Scientist: What is the target, and where does the binder sit?

Colleague: It is the bacterial protein YjcQ. A 63-residue minibinder lays two helices across a site made of helix, strands and a loop, where glutamates surround hydrophobic side chains. All structures and binding changes here are computed predictions, unconfirmed by measurement.

Scientist: Here is the target: MRRPLNYEILKYFTNVDKASANDVYLALEDEFKDHKAFTKENIIESLMTAKENGLVDEDSYTLIDGELVVYYKASEDQKNTINSYIK

And the starting binder: DPIEELERIIEREGKRYGRIFERRLERAGGINRERVEKIYRNFKKQLQAIYERELEKVLKAMQ

Here is the predicted structure of the unmutated complex.
């Protein structure tokens, strides 16, 4: 059974060192491209929610090709927390 | 003009994320509002730091 988009976003962070919203978009595109809610804006909001809930933190801010890019990461403790919620 | 272009990018990105933060502040209550406010303050600080770093690169390229 496919997990909701928000759960897949969180789960992705348990498998990488860090990622931006665009990295998440590209990683999940094949699975979610047909979902109306699959947008970069919604991924950004999901990452903000994850930060507000203490599940990820901002790693760095940079400009790439005239766009602000915010990288997020999950610490080992945060990865354990995410994996305790999501199987 | 590379300085003007940098300033437009910073303003655009600040407004884009600012709208998201303001919407989240409208929905947040109590403790959650304070957390959103702290994140927004840090975002503004980080955006200013990006501006300063990128401006320095532009000014060095003009030397």
């Amino acid at each position: 059974m496919r997990r909701p988009l928000n759960y897949e976003i969180l789960k992705y962070f348990t498998n990488v060192d860090k990622a931006s919203a665009n990295d998440v978009y590209l990683a999940l595109e094949d699975e979610f491209k047909d979902h109306k809610a699959f947008t970069k804006e919604n991924i950004i909001e999901s990452l903000m929610t994850a930060k507000e809930n203490g599940l990820v933190d901002e790693d760095s801010y940079t400009l790439i090709d005239g766009e602000l890019v915010v990288y997020y990461k999950a610490s080992e403790d945060q990865k354990n927390t995410i994996n305790s919620y999501i199987k | 003009d590379p300085i003007e272009e940098l300033e437009r990018i910073i303003e655009r990105e600040g407004k884009r994320y600012g709208r998201i933060f303001e919407r989240r502040l409208e929905r947040a209550g109590g403790i959650n509002r304070e957390r959103v406010e702290k994140i927004y303050r840090n975002f503004k600080k980080q955006l200013q730091a990006i501006y300063e770093r990128e401006l320095e690169k532009v000014l060095k390229a003009m030397q």

What does E13L+F21V do to this binder?

Colleague: Predicted affinity falls sharply. Originally, binder E13 hydrogen-bonds to the backbone of target L68, and binder F21 rests against target M48. Leucine's side chain cannot make that bond and valine has less reach, but the variant cannot be placed reliably, so its contacts are unknown.

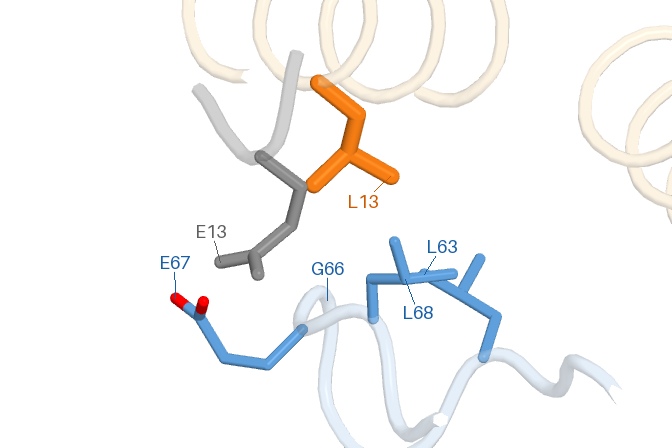
E13L is shown near target L63, G66, E67 and L68, with the old side chain gray, the new one orange and target residues blue. Throughout, dashed lines are the polar contacts of just the one model drawn; the text counts only contacts that most of the models share.

Scientist: How about Y17F+I39S?

Colleague: It is predicted to improve binding and becomes the running best. Phenylalanine keeps tyrosine's packing against target I44, M48 and L68, while serine largely withdraws from target K51 and E52. Removing a greasy isoleucine from those charged neighbors may help, though neither edit is tested alone.

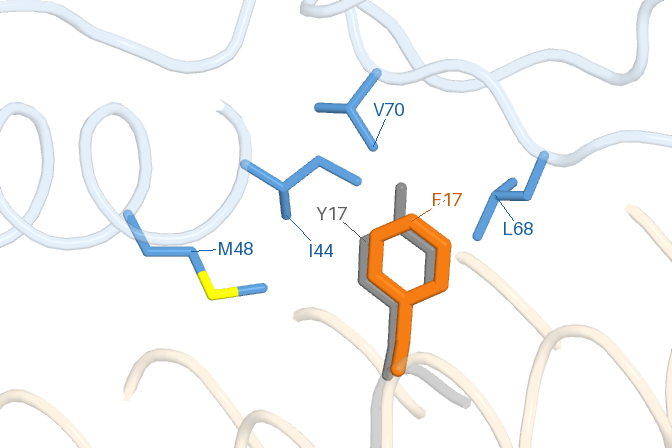
Y17F is shown with target I44, M48, L68 and V70.

Scientist: What happens with F17I+F43I on top of that?

Colleague: Predicted affinity falls a long way. Both isoleucines touch target L68, but binder position 17 loses target I44 and M48. A shorter, branched side chain seems unable to span the patch that the ring covers.

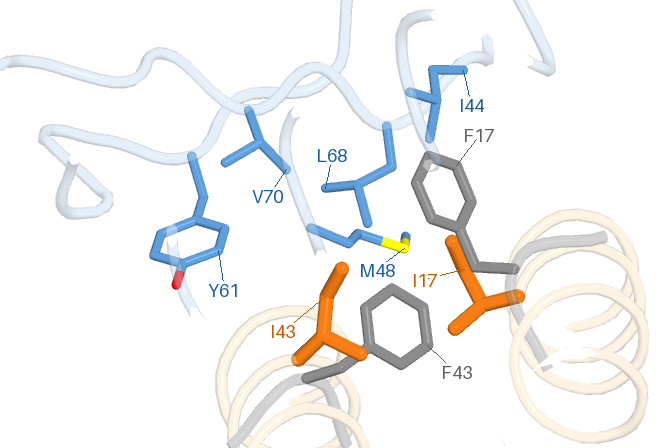
F17I+F43I is shown with target I44, M48, Y61, L68 and V70.

Scientist: And I10L+R24G?

Colleague: That is predicted to impair binding severely. Binder R24 forms salt bridges with target E45 and E52, hydrogen-bonds to T49 and lies against M48. Glycine gives all this up. Binder position 10 only grazes target L63 either way, so the missing arginine is the likelier cause.

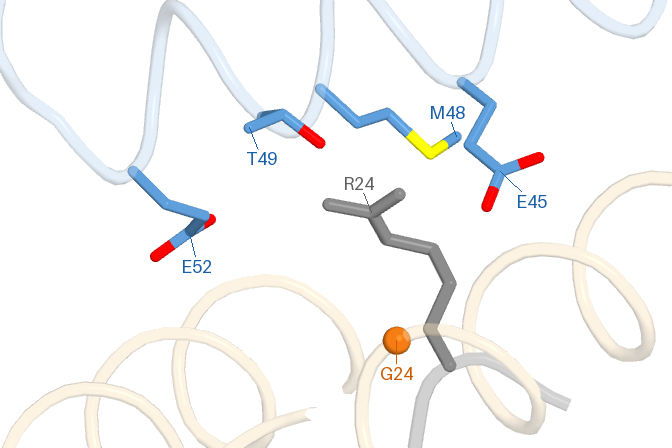
R24G is shown with target E45, M48, T49 and E52.

Scientist: What about F17H+E54K?

Colleague: Predicted affinity falls. The lysine gains packing against target L63, but histidine keeps only target L68, losing I44 and M48. Its smaller, more polar ring probably suits this hydrophobic patch less well.

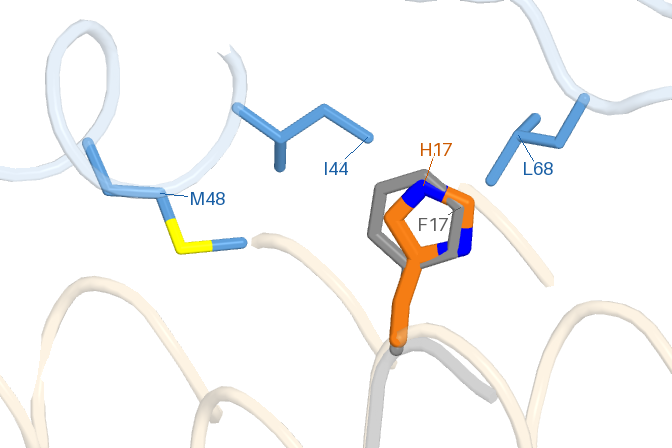
F17H is shown with target I44, M48 and L68.

Scientist: How does F17S+S39E fare?

Colleague: Predicted affinity falls steeply. Serine leaves the ring's patch almost uncovered, and the new glutamate puts a negative charge beside target E52. Binder E13 also loses its bond to the target backbone. Lost packing and charge repulsion may both contribute.

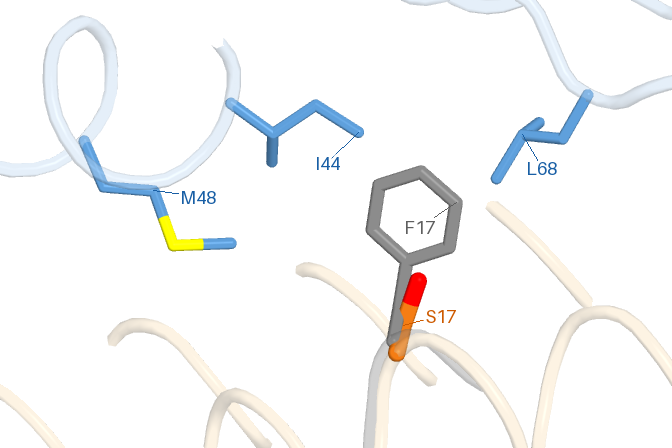
F17S is shown with target I44, M48 and L68.

Scientist: And F17Y+E54W?

Colleague: Predicted affinity rises, making this the running best. Tyrosine covers the same target residues as phenylalanine. Tryptophan lies against target T62 and L63, where glutamate hardly reached L63, so its broad ring plausibly extends the interface. Binder R35 and S39 also gain hydrogen bonds to target N53 and E52, respectively, so the credit may be shared.

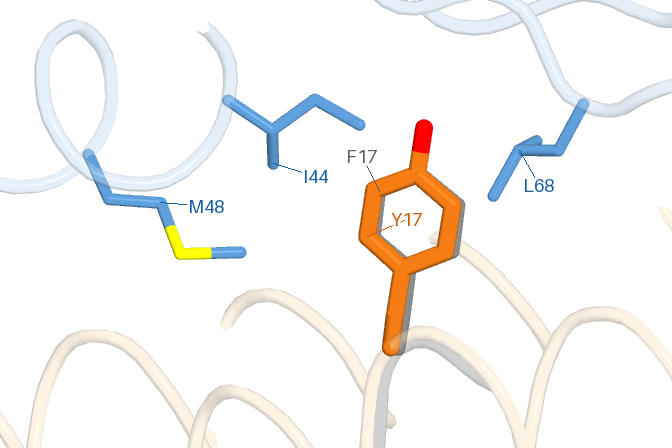
F17Y is shown with target I44, M48 and L68.

Scientist: What comes of R12L+E13W+F21G?

Colleague: It is predicted to impair binding greatly. In the running best, binder R12 and E13 bond to the backbone of target G66 and L68, and binder F21 meets target M48. The variant has no trustworthy modelled position, so contacts cannot tell us which replacement matters most.

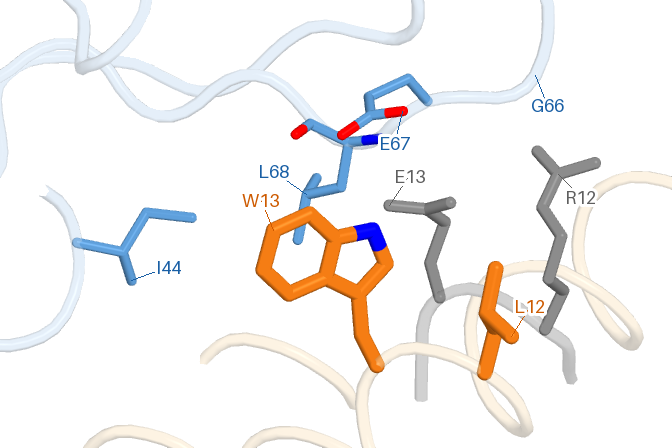
R12L+E13W is shown with target I44, G66, E67 and L68.

Scientist: What about R16Y+L25I+I50V?

Colleague: This variant is predicted to improve binding, and all three edits join the running best. Tyrosine settles against target I44, which arginine only brushed. Valine keeps target Y61 and L63 and trades T62 for L68, which binder L47 now touches too. Binder position 25 makes no lasting contact with either side chain. Fuller coverage of the hydrophobic surface is a reasonable explanation.

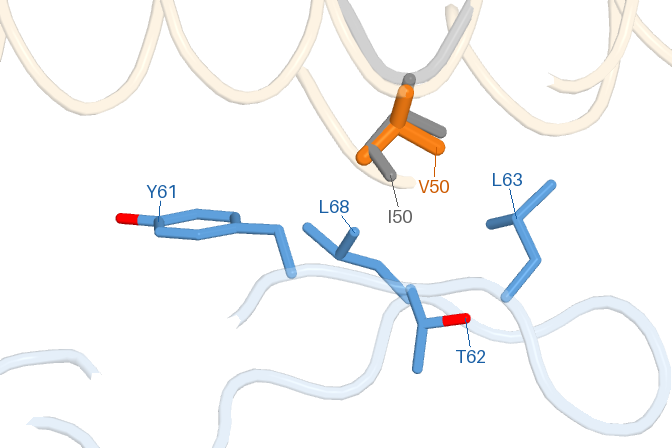
I50V is shown with target Y61, T62, L63 and L68.

Scientist: How does R23L+N42E+F43I compare?

Colleague: Predicted affinity falls sharply. Leucine forfeits the salt bridges to target E41 and E45, and glutamate loses asparagine's hydrogen bond to target E58. Isoleucine still meets target Y61 and L68. The loss of partners for the target's acids probably hurts, though removing the ring may too.

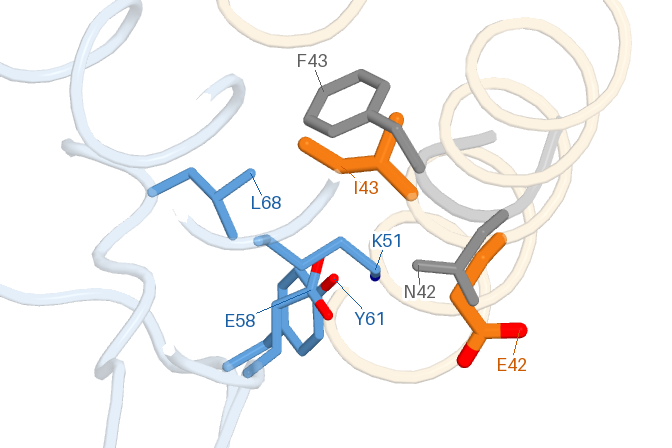
N42E+F43I is shown with target K51, E58, Y61 and L68.

Scientist: And R24L+F43V+Q46M?

Colleague: There is a large fall in predicted affinity. Leucine preserves arginine's packing against target E45 and M48, but cannot bond to T49 or pair with E52. Valine loses most of the ring's contact with target Y61 and L68. Methionine reaches more of the target than glutamine, adding E58 and V70, apparently without making up the difference.

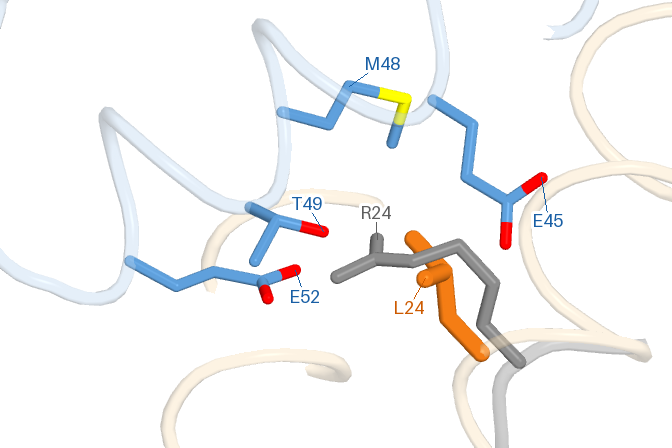
R24L is shown with target E45, M48, T49 and E52.

Scientist: What does I9M+L47N do?

Colleague: It is predicted to impair binding. Methionine retains isoleucine's contacts with target L63 and G66, whereas asparagine scarcely reaches target L68, where leucine sat. A polar amide is probably a poor neighbor there. Binder R35 also loses its hold on target E52 and N53.

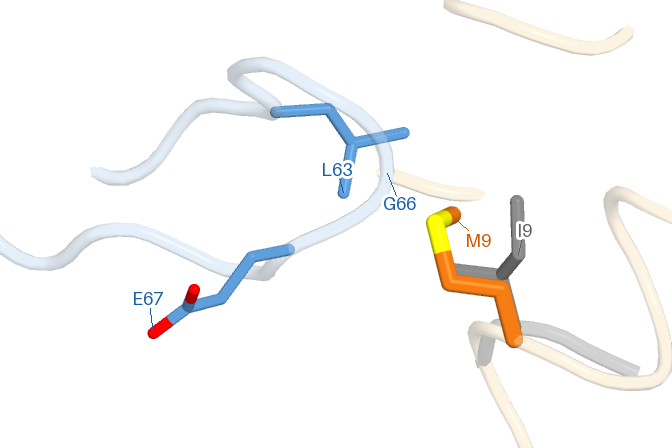
I9M is shown with target L63, G66 and E67.

Scientist: How about I9S+I10Y+R53F?

Colleague: Predicted affinity falls. Serine gains a hydrogen bond to the backbone of target G66 but gives up packing against L63. Neither new ring engages the target steadily, and the arginine's bond to the backbone of target Y61 disappears. The losses seem to outweigh the new bond.

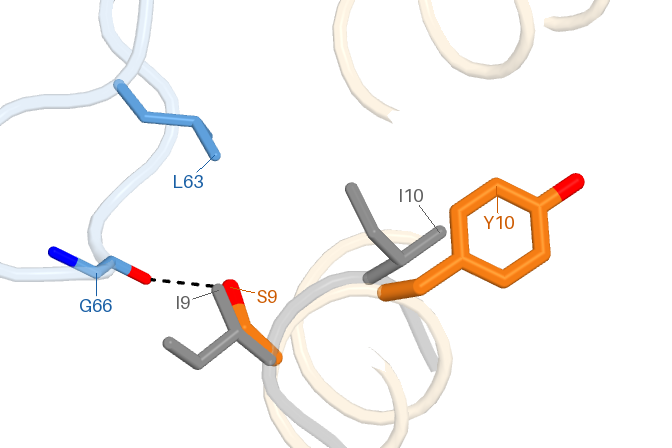
I9S+I10Y is shown with target L63 and G66.

Scientist: What happens with E13W+F21M?

Colleague: Predicted affinity is about level, so the running best stays. Like glutamate, tryptophan lies against target E67 and L68, but its backbone bond goes to G66 instead of L68. Methionine takes over phenylalanine's contact with target M48. Each appears to be an adequate substitute.

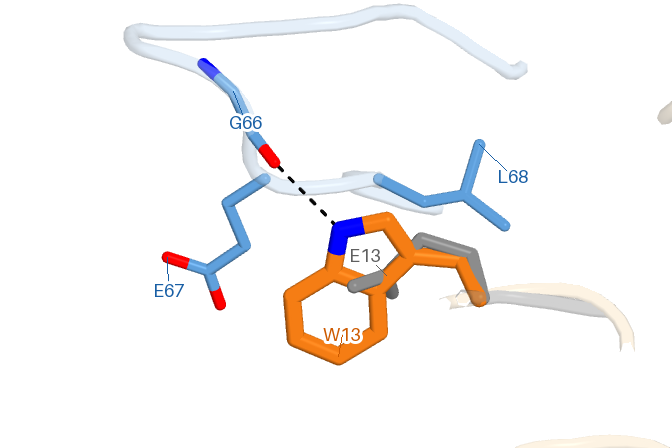
E13W is shown with target G66, E67 and L68.

Scientist: And E13W+V36K?

Colleague: Predicted binding is essentially unchanged, and neither edit is kept. Tryptophan makes the same exchange as before. Lysine forms a salt bridge with target E52, which valine only skimmed, but binder S39 loses its bond to that glutamate, so the effects may cancel.

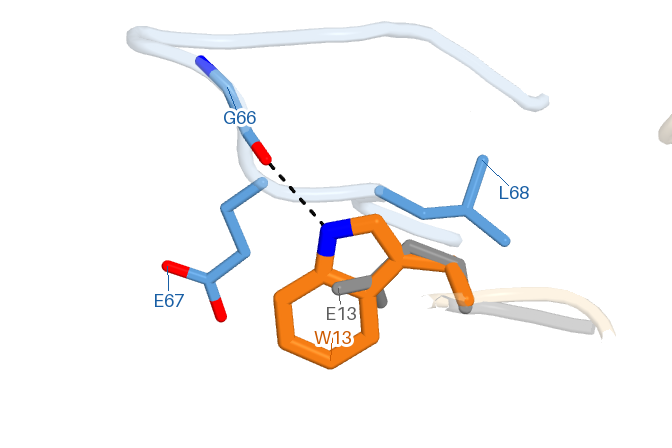
E13W is shown beside target G66, E67 and L68.

Scientist: What about S39P+F43R?

Colleague: The pair is predicted to impair binding severely. Proline loses serine's hydrogen bond to target E52 and may distort the binder's helix. Arginine finds new partners, including target E58 and Y72, but abandons the ring's packing against Y61 and L68. Binder Y17 and F21 also lose contacts, suggesting that the hydrophobic center is disturbed.

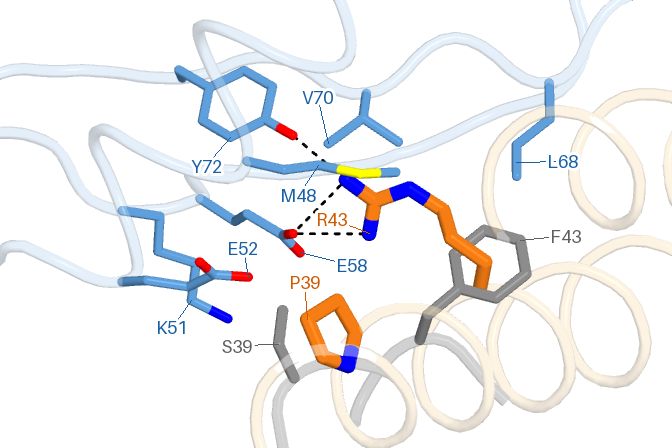
S39P+F43R is shown with target M48, K51, E52, E58, L68, V70 and Y72.

Scientist: How does I9M+Y17L fare?

Colleague: Predicted affinity falls. Methionine again keeps target L63 and G66. Leucine holds target I44 but misses M48 and L68, and binder E13 loses its bond to the target backbone. Being hydrophobic seems insufficient at binder position 17 without the ring's reach.

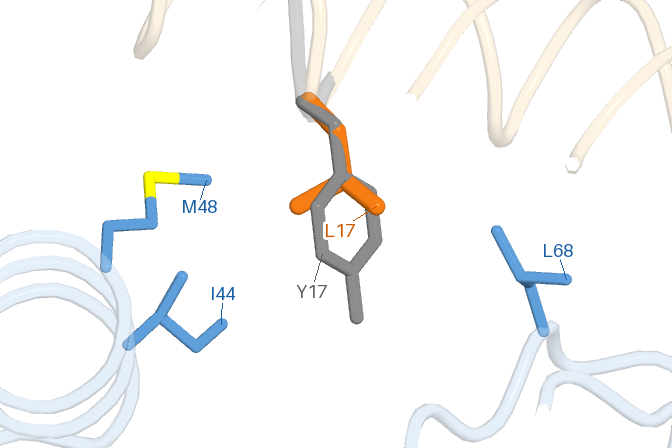
Y17L is shown with target I44, M48 and L68.

Scientist: Which design comes out best overall?

Colleague: The one carrying R16Y+L25I+I39S+I50V+E54W relative to the start, with binder position 17 back at tyrosine. Its predicted binding is far better than the starting design's.

Its sequence is: DPIEELERIIEREGKYYGRIFERRIERAGGINRERVEKSYRNFKKQLQAVYERWLEKVLKAMQ

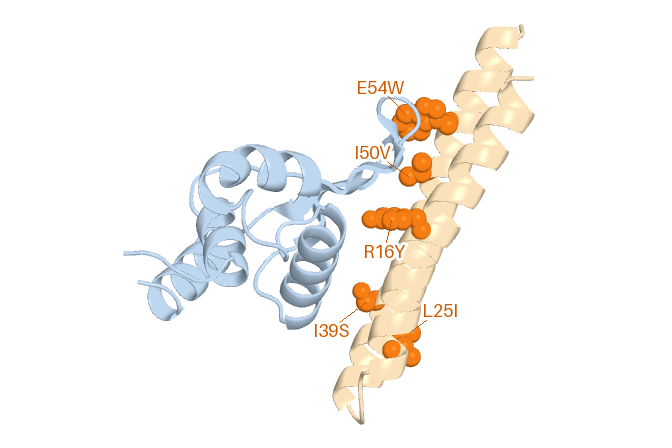
The final complex is shown with the target pale blue, the binder pale orange and side chains that differ from the start as orange spheres.

Scientist: So what does this target want from a binder?

Colleague: The edits come in groups, so each position's role is an inference. The predictions favor broad hydrophobic coverage of target I44, M48, Y61, L63 and L68. On the binder, that means tyrosine or phenylalanine at 17, phenylalanine at 43, and a sizeable nonpolar residue such as phenylalanine or methionine at 21. Binder I9, Y16, L47, V50 and W54 extend that surface.

Around it, they favor partners for the target's glutamates: arginines at binder 23 and 24, and neutral hydrogen-bond donors at 39 and 42. Binder R12, E13 and R53 bond to the target backbone, with tryptophan apparently tolerated at 13.

They disfavor shrinking or removing the binder's rings at 17 and 43, stripping the arginines at 23 and 24, putting polar residues at 9 or 47, and placing glutamate or proline at 39. New contacts elsewhere are not predicted to make up for losing the central packing.